# Nanobody substitutions at a helical face of Vibrio LuxU

Target, the phosphorelay protein LuxU: MREWINQSKIDLLAKEIGEENVPILVNIFLGELNDYQSKLVSDTVADKLGYLKEISHALKSSAASFGADRLCAKAVELDSRAKSGEMMDISLEVEHMLELLKQTHQCYSDLVH

Starting nanobody (VHH): QLQLVESGGGLVQAGGSLRLSCTASGSAKRMGWFRQGPGKEREFVAYINLGTGSTYYADSVKGRFTISRDNAKNTLYLQMNSLKSEDTAVYYCAAGNAGNPFVLFVWGKGTRVTVSS

Predicted structure:
Amino acid sequence: MREWINQSKIDLLAKEIGEENVPILVNIFLGELNDYQSKLVSDTVADKLGYLKEISHALKSSAASFGADRLCAKAVELDSRAKSGEMMDISLEVEHMLELLKQTHQCYSDLVH
Amino acid sequence: QLQLVESGGGLVQAGGSLRLSCTASGSAKRMGWFRQGPGKEREFVAYINLGTGSTYYADSVKGRFTISRDNAKNTLYLQMNSLKSEDTAVYYCAAGNAGNPFVLFVWGKGTRVTVSS
Repeated sequence: MREWINQSKIDLLAKEIGEENVPILVNIFLGELNDYQSKLVSDTVADKLGYLKEISHALKSSAASFGADRLCAKAVELDSRAKSGEMMDISLEVEHMLELLKQTHQCYSDLVH
Repeated sequence: QLQLVESGGGLVQAGGSLRLSCTASGSAKRMGWFRQGPGKEREFVAYINLGTGSTYYADSVKGRFTISRDNAKNTLYLQMNSLKSEDTAVYYCAAGNAGNPFVLFVWGKGTRVTVSS
């Protein structure tokens, strides 16, 4: 099973920005994951497929930076399928993304608390 | 190659206001402000996700500082109100380089803010 937190990526981040700033940036990442989850379940998002594509594109870089490899892999997959015009089961993909967002959020919250 | 230039620093009395600017030479998906006070480590101030508009603030500045962006001018702002002596620092703009998440924190040279009592 692929790990939820790639510690090598966290270590690289610590080298770049200083160890003391890592928990702060992780908390920012957690906030973004919460925002994505809230909007994916919200009745106010009329185009859930469009939103799913948008956050998949954003998550490619953010999840990679924080070492969230499972979330990153799914984001890369969805971004590639969206670009190729592949048909998607929107309800299934939303459910899968929500589960990954929830589990990733839990793991990173545990890391900094 | 992304470059960041800060401006707007200066001397201001406690309780006053100041607006910092950061002009970027290219696109970035994430930008923020950090600061370094005398004899202290750099600390996070504010952050914006330029794709979603989501913002985040350090507890010490919440309610007093506002981060925003003018997309047309490719300029990031930090509005600082109700300034305190502990806000005295060199303020740095930071950004992530598009396409490489490990260059998330390209840094400017900084702009000095001094808050006098």

The site lay on LuxU's helices. At the start, nanobody F44, Y47 and Y56 gathered around LuxU I28, while nanobody R30, Y47 and N49 made polar contacts with LuxU E32. Numbering is sequential along each chain and follows no antibody scheme.

All structures and binding effects here were computed, not measured. Each round was compared with the parent, the best design up to that point.

## Round 1: Y47K and F102Q

Y47K with F102Q was predicted to bind more weakly and was dropped. Y47 had rested on LuxU I28 and hydrogen-bonded to E32, whereas F102 had no stable partner. The variant could not be placed reliably, so loss of the tyrosine is only the likelier cause.

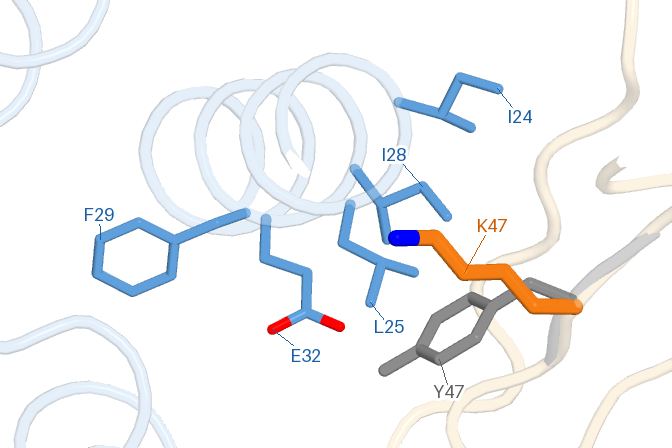
Y47K overlaid on the parent's pose near LuxU I28 and E32, with the old side chain gray, the new one orange and target residues blue. These views use one predicted model apiece and draw its polar contacts as dashes; the discussion ignores those that don't recur across predictions.

## Round 2: T52S and Y56W

T52S and Y56W left predicted affinity about the same, and the parent stayed. Tryptophan kept the contact with LuxU I28 and spread onto G31 and E32, while serine grazed D35. Covering more surface brought no evident benefit.

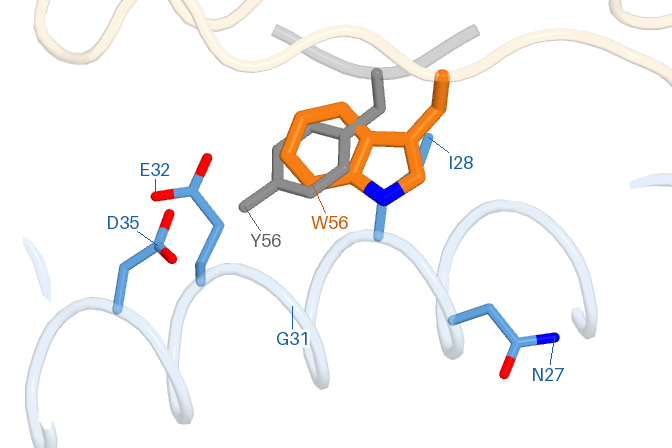
Y56W beside LuxU I28, G31 and E32.

## Round 3: K29D and G51L

With K29D and G51L, the nanobody was predicted to bind far more tightly, and both were carried forward. Neither position had made a steady contact. Now L51 lay against LuxU Y36, E54 and I55, and D29 brushed LuxU A58 and S61.

Nanobody R30 also traded its salt bridge to LuxU E32 for a hydrogen bond to S61, while F44 and Y47 gained packing on LuxU L25 and E32, respectively. Leucine plausibly filled space that glycine left empty, but its effect cannot be separated from that of K29D.

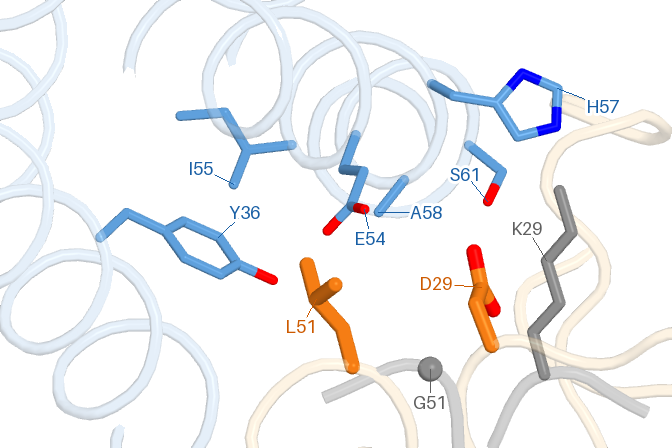
G51L and K29D with LuxU Y36, E54, I55, A58 and S61.

## Round 4: N49D and S54T

The modelled interface deteriorated sharply with N49D and S54T, so neither was kept. N49 had hydrogen-bonded to LuxU E32 and Y36. Aspartate lacks the amide's donor group and put a negative charge beside E32, which probably repelled it. Threonine also lost serine's hydrogen bond to LuxU D35.

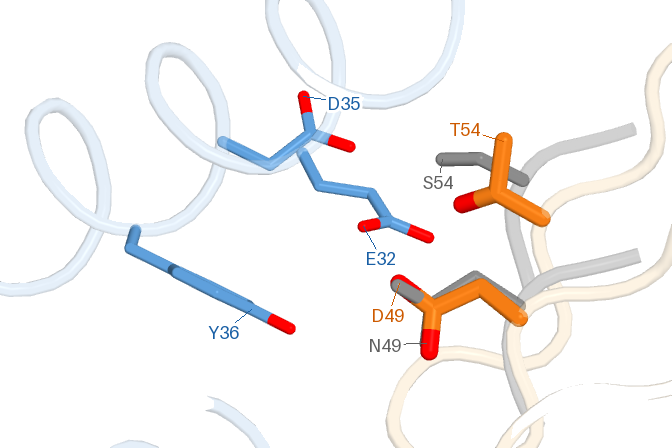
N49D and S54T facing LuxU E32, D35 and Y36.

## Round 5: N97H and N100L

N97H plus N100L scored below the parent and was set aside. Both asparagines had only skimmed LuxU S61; histidine still did, while leucine had no lasting contact. Such small changes do not explain the result.

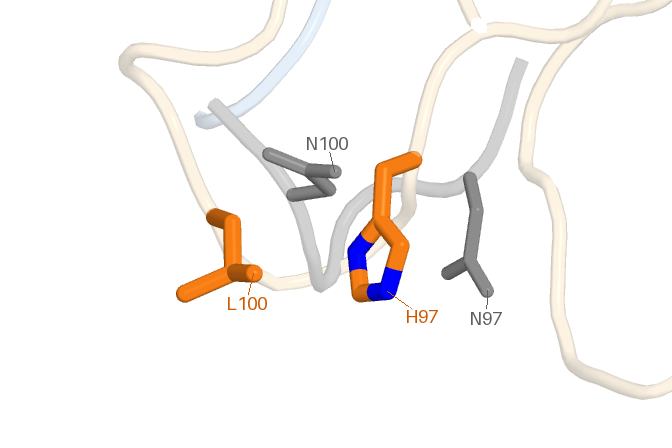
N97H and N100L, with no LuxU residue close enough to draw.

## Round 6: R30H and L51F

R30H and L51F were expected to reduce affinity, leaving the parent in place. Histidine stayed against LuxU S62 but lost arginine's hydrogen bond to S61, perhaps for lack of reach. Phenylalanine kept LuxU E54 and I55 but exchanged Y36 for the target's Y51. Either change could have been responsible.

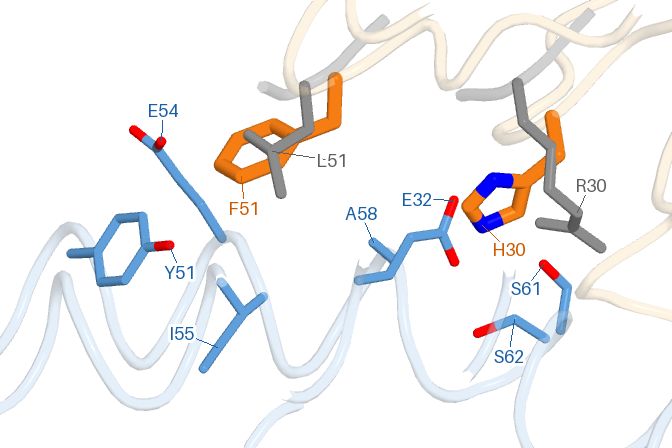
L51F and R30H near LuxU Y51, E54, I55, S61 and S62.

## Round 7: D29F and N49H

The variant carrying D29F and N49H was predicted to bind worse and was discarded. F29 settled on LuxU H57 and A58, and H49 preserved the hydrogen bonds to LuxU E32 and Y36. However, nanobody Y47 lost its hold on E32, suggesting that the bulkier histidine disturbed its neighbor.

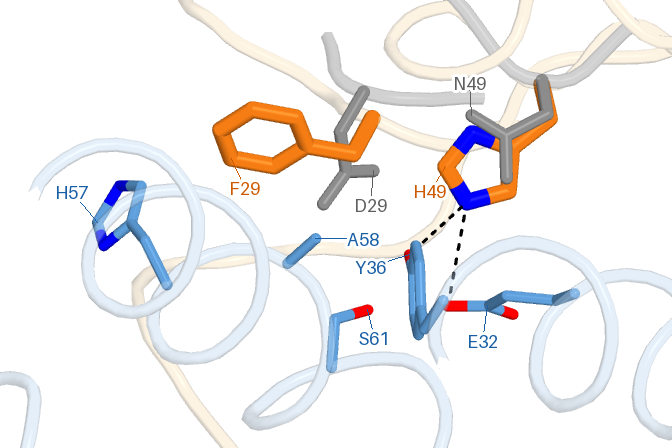
N49H and D29F with LuxU E32, Y36, H57 and A58.

## Round 8: Y56H and P101T

Y56H with P101T scored below the parent and was not retained. Histidine still met LuxU I28, and position 101 remained marginal. Elsewhere, nanobody L51 left LuxU E54, and the F105 backbone lost its hydrogen bond to LuxU E16, so the cost may have been indirect.

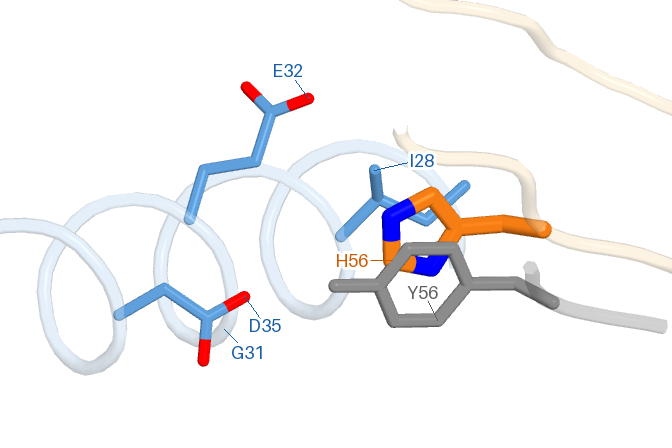
Y56H next to LuxU I28.

## Round 9: V103R

V103R alone was expected to enhance affinity, and it joined the parent. Valine had only grazed LuxU E16 and S65. R103 made a backbone hydrogen bond to S65, and nanobody F44 gained contact with LuxU N21. A backbone bond does not require arginine, so the side chain may have helped by shifting the loop or complementing the nearby acidic E16.

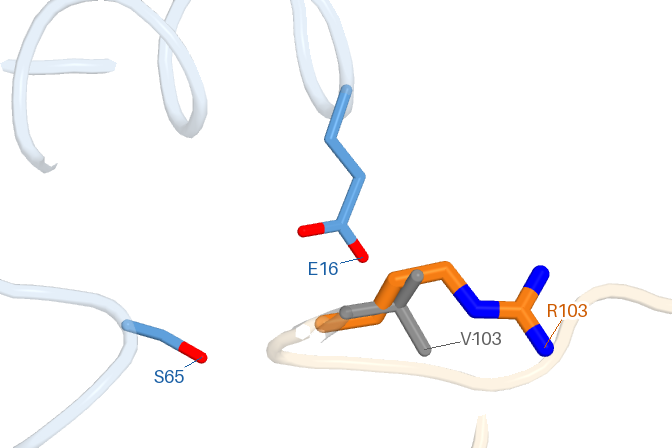
V103R near LuxU E16 and S65.

## Round 10: D29W and N100L

Predicted binding was essentially unchanged by D29W and N100L, and neither was adopted. Tryptophan extended from LuxU A58 to S62, while L100 stayed peripheral. Any gain may have been offset as nanobody L51 left LuxU I55 and L104 lost its backbone bond to LuxU S65.

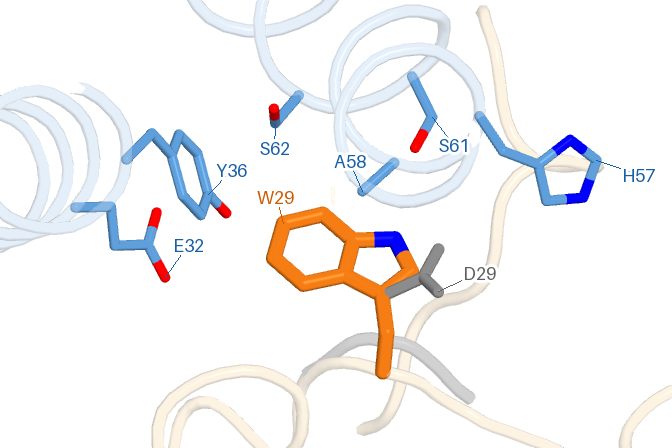
D29W beside LuxU A58 and S62.

## Round 11: Y47V and F105R

Y47V and F105R together scored far below the parent, which was kept. Y47 had engaged LuxU I28 and E32, while F105 had leaned on LuxU I17 and bonded through its backbone to E16. No dependable pose emerged, but removing aromatic rings from both isoleucines is a plausible cause.

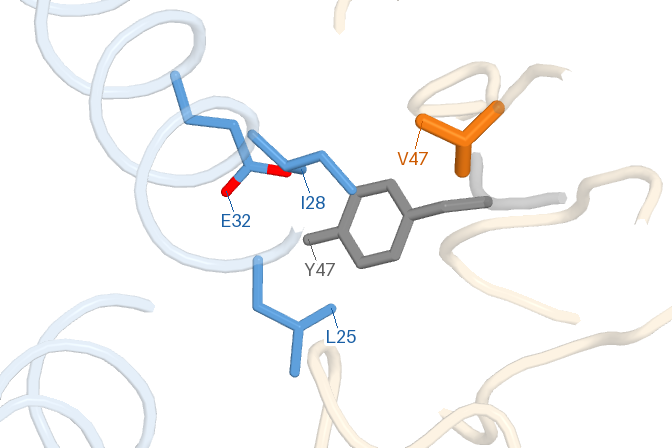
Y47V with LuxU L25, I28 and E32.

## Round 12: D29S and S54D

Weaker binding was predicted for D29S with S54D, and the pair was dropped. S29 touched LuxU A58 as aspartate had. The clearer change was at nanobody position 54, where a hydrogen bond to LuxU D35 gave way to a probably repulsive pairing of carboxylates.

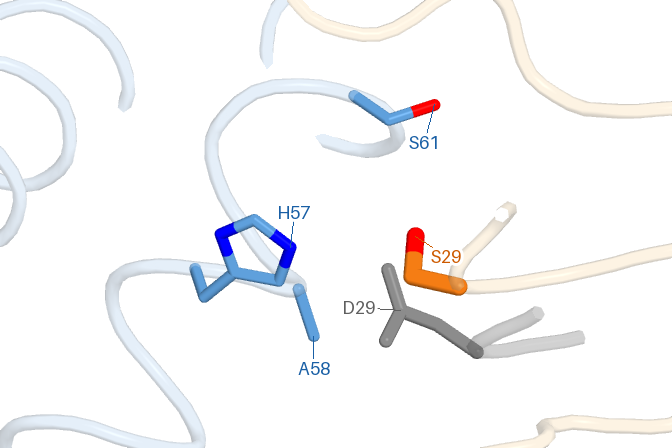
D29S near LuxU H57, A58 and S61.

## Round 13: N49F and F105Y

N49F and F105Y made the modelled interface deteriorate markedly and went no further. F49 still lay against LuxU E32, but its ring could not hydrogen-bond to E32 or Y36. Y105 moved to LuxU L13, giving up I17 and the backbone bond to E16. Nanobody F34 and F44 lost contacts too, suggesting a wider disturbance.

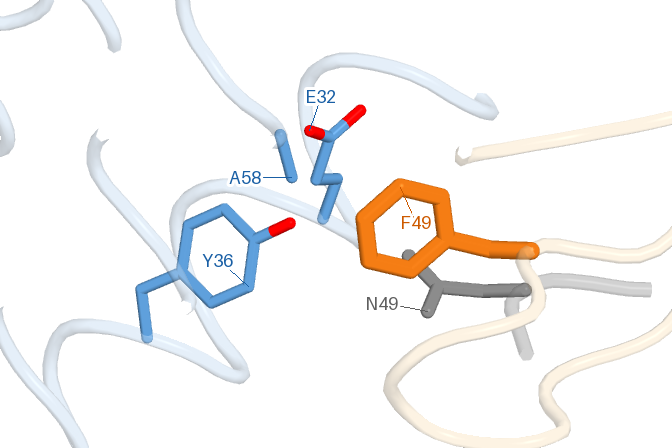
N49F facing LuxU E32 and Y36.

## Round 14: D29G and R30V

D29G plus R30V was expected to reduce affinity greatly, so the parent stood. Glycine barely reached LuxU A58, and valine lost arginine's hydrogen bond to LuxU S61 and its packing on S62. Both replacements were probably too short to engage this helix.

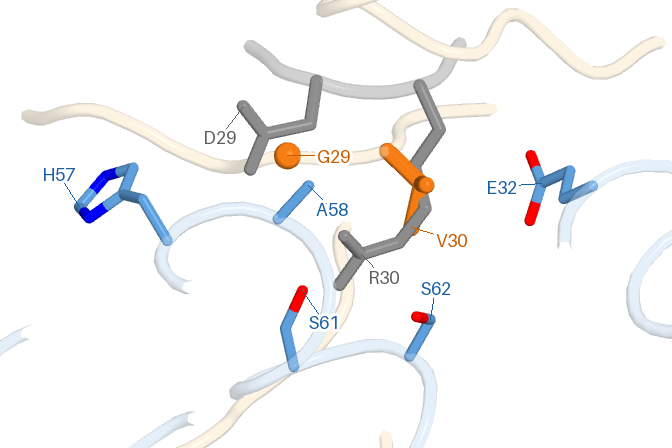
R30V and D29G near LuxU A58, S61 and S62.

## Round 15: R30L and R103D

The R30L and R103D variant was predicted to bind far more weakly and was rejected. Leucine kept none of R30's contacts with LuxU S61 and S62. D103 lost the backbone bond to LuxU S65 and brought a like charge near E16. Both may have contributed.

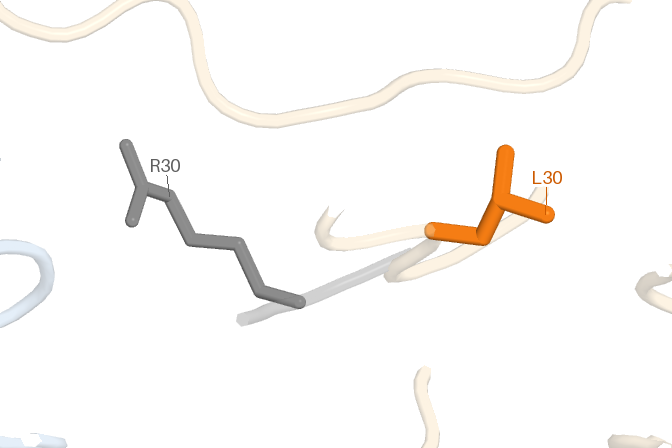
R30L, with the parent overlaid on the variant's pose and no LuxU residue close enough to draw.

## Round 16: L51F and A98P

Combining L51F with A98P gave much worse predicted binding, and neither was kept. F51 added LuxU Y36 and A58 to leucine's contacts, while position 98 moved from LuxU H57 and K60 to S61. Nanobody D29, N49 and L104 each lost a contact. The larger ring or proline's rigid backbone may have strained the surrounding fit.

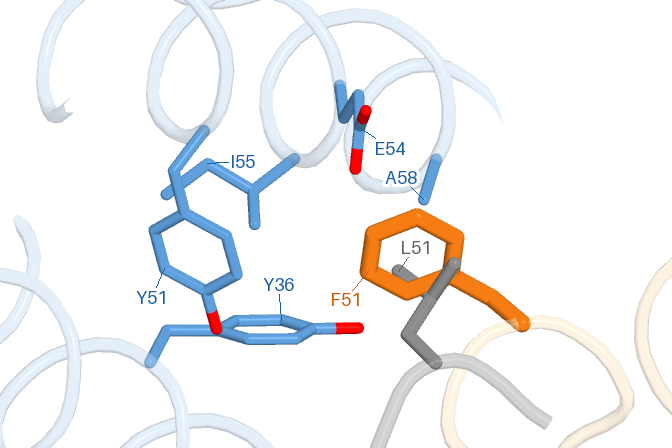
L51F among LuxU Y36, E54, I55 and A58.

## Round 17: P101Y and L104S

The modelled interface improved with P101Y and L104S, giving a new parent. Proline had made only glancing contacts, whereas Y101 rested on LuxU K9 and L12 and formed a backbone hydrogen bond to K9.

S104 gave up leucine's packing on LuxU L13, S62 and F66, but kept the backbone bond to E16 and hydrogen-bonded to S65. Nanobody F102 and F105 gained contact with LuxU L12 and E16, respectively. The pair may have reseated the loop, though neither substitution was tested alone.

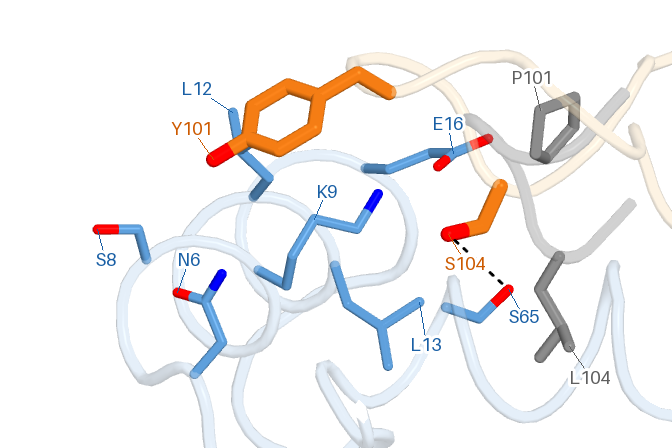
L104S and P101Y with LuxU K9, L12, E16 and S65.

## Round 18: R30Q and T52M

R30Q with T52M scored far below the parent and was discarded. R30 had been hydrogen-bonding to LuxU S65 and to both the backbone and side chain of S61; of these bonds, glutamine kept only the one to S65. M52 extended from LuxU Y36 to E54 and A58, but that packing either failed to compensate or was itself disruptive.

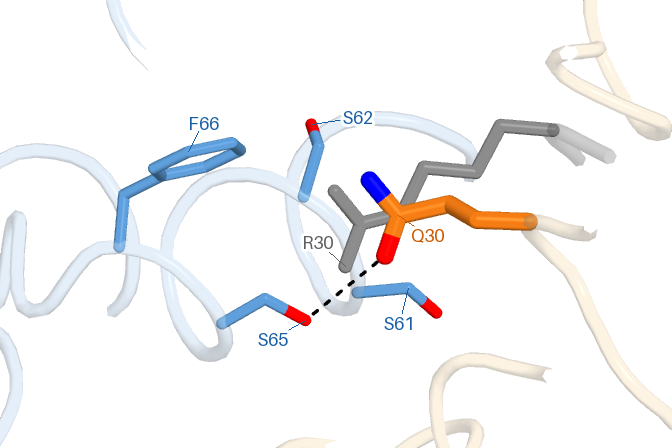
R30Q beside LuxU S61, S62 and S65.

## Round 19: R30G and A98L

R30G and A98L were expected to reduce affinity severely, and the parent remained. Glycine removed the side chain that had engaged LuxU S61, S62 and S65, whereas A98 had merely brushed S61. Arginine's loss is the likelier cause, although the variant's placement was too uncertain to tell.

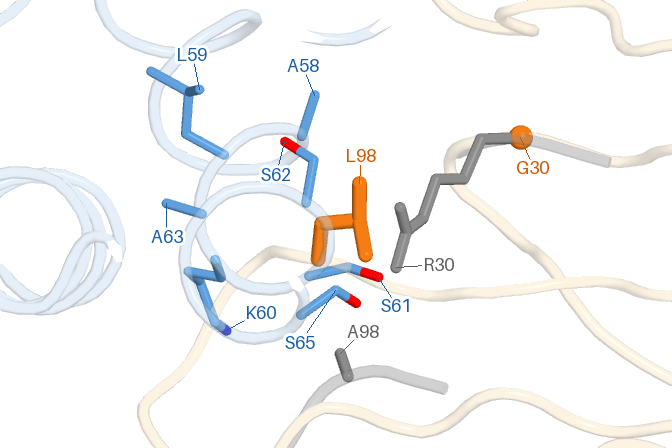
A98L and R30G overlaid on the parent's pose near LuxU S61, S62 and S65.

## The resulting design and what LuxU wants

The best design came from round 17. It carried K29D, G51L, P101Y, V103R and L104S and was predicted to bind far more tightly than the start.

Final nanobody: QLQLVESGGGLVQAGGSLRLSCTASGSADRMGWFRQGPGKEREFVAYINLLTGSTYYADSVKGRFTISRDNAKNTLYLQMNSLKSEDTAVYYCAAGNAGNYFRSFVWGKGTRVTVSS

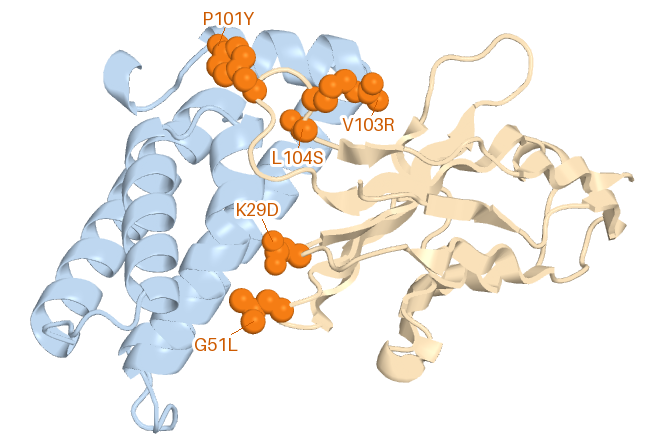
The final complex, with LuxU pale blue, the nanobody pale orange and side chains that differ from the start as orange spheres.

The predictions favor aromatic cover for LuxU's hydrophobic residues. Nanobody F34, F44, Y47 and Y56 covered the stretch from LuxU I17 to I28, Y101 and F102 met LuxU L12, and F105 and W107 met LuxU I17. At nanobody position 51, the favored designs had leucine against LuxU I55, and both phenylalanine variants fared worse.

They also favor well-placed hydrogen-bond donors: Y47 and N49 for LuxU E32, S54 for LuxU D35, and the long R30 for LuxU S61 and S65, with the small S104 alongside. Every variant replacing R30, Y47 or N49 lost predicted affinity, although each carried a second substitution. Only arginine at 103 showed a benefit in isolation.

The changes to avoid, on these predictions, are acidic residues at nanobody positions 49, 54 and 103, which sit near LuxU carboxylates, shorter side chains at 30, and added bulk that gains contact at the expense of existing hydrogen bonds.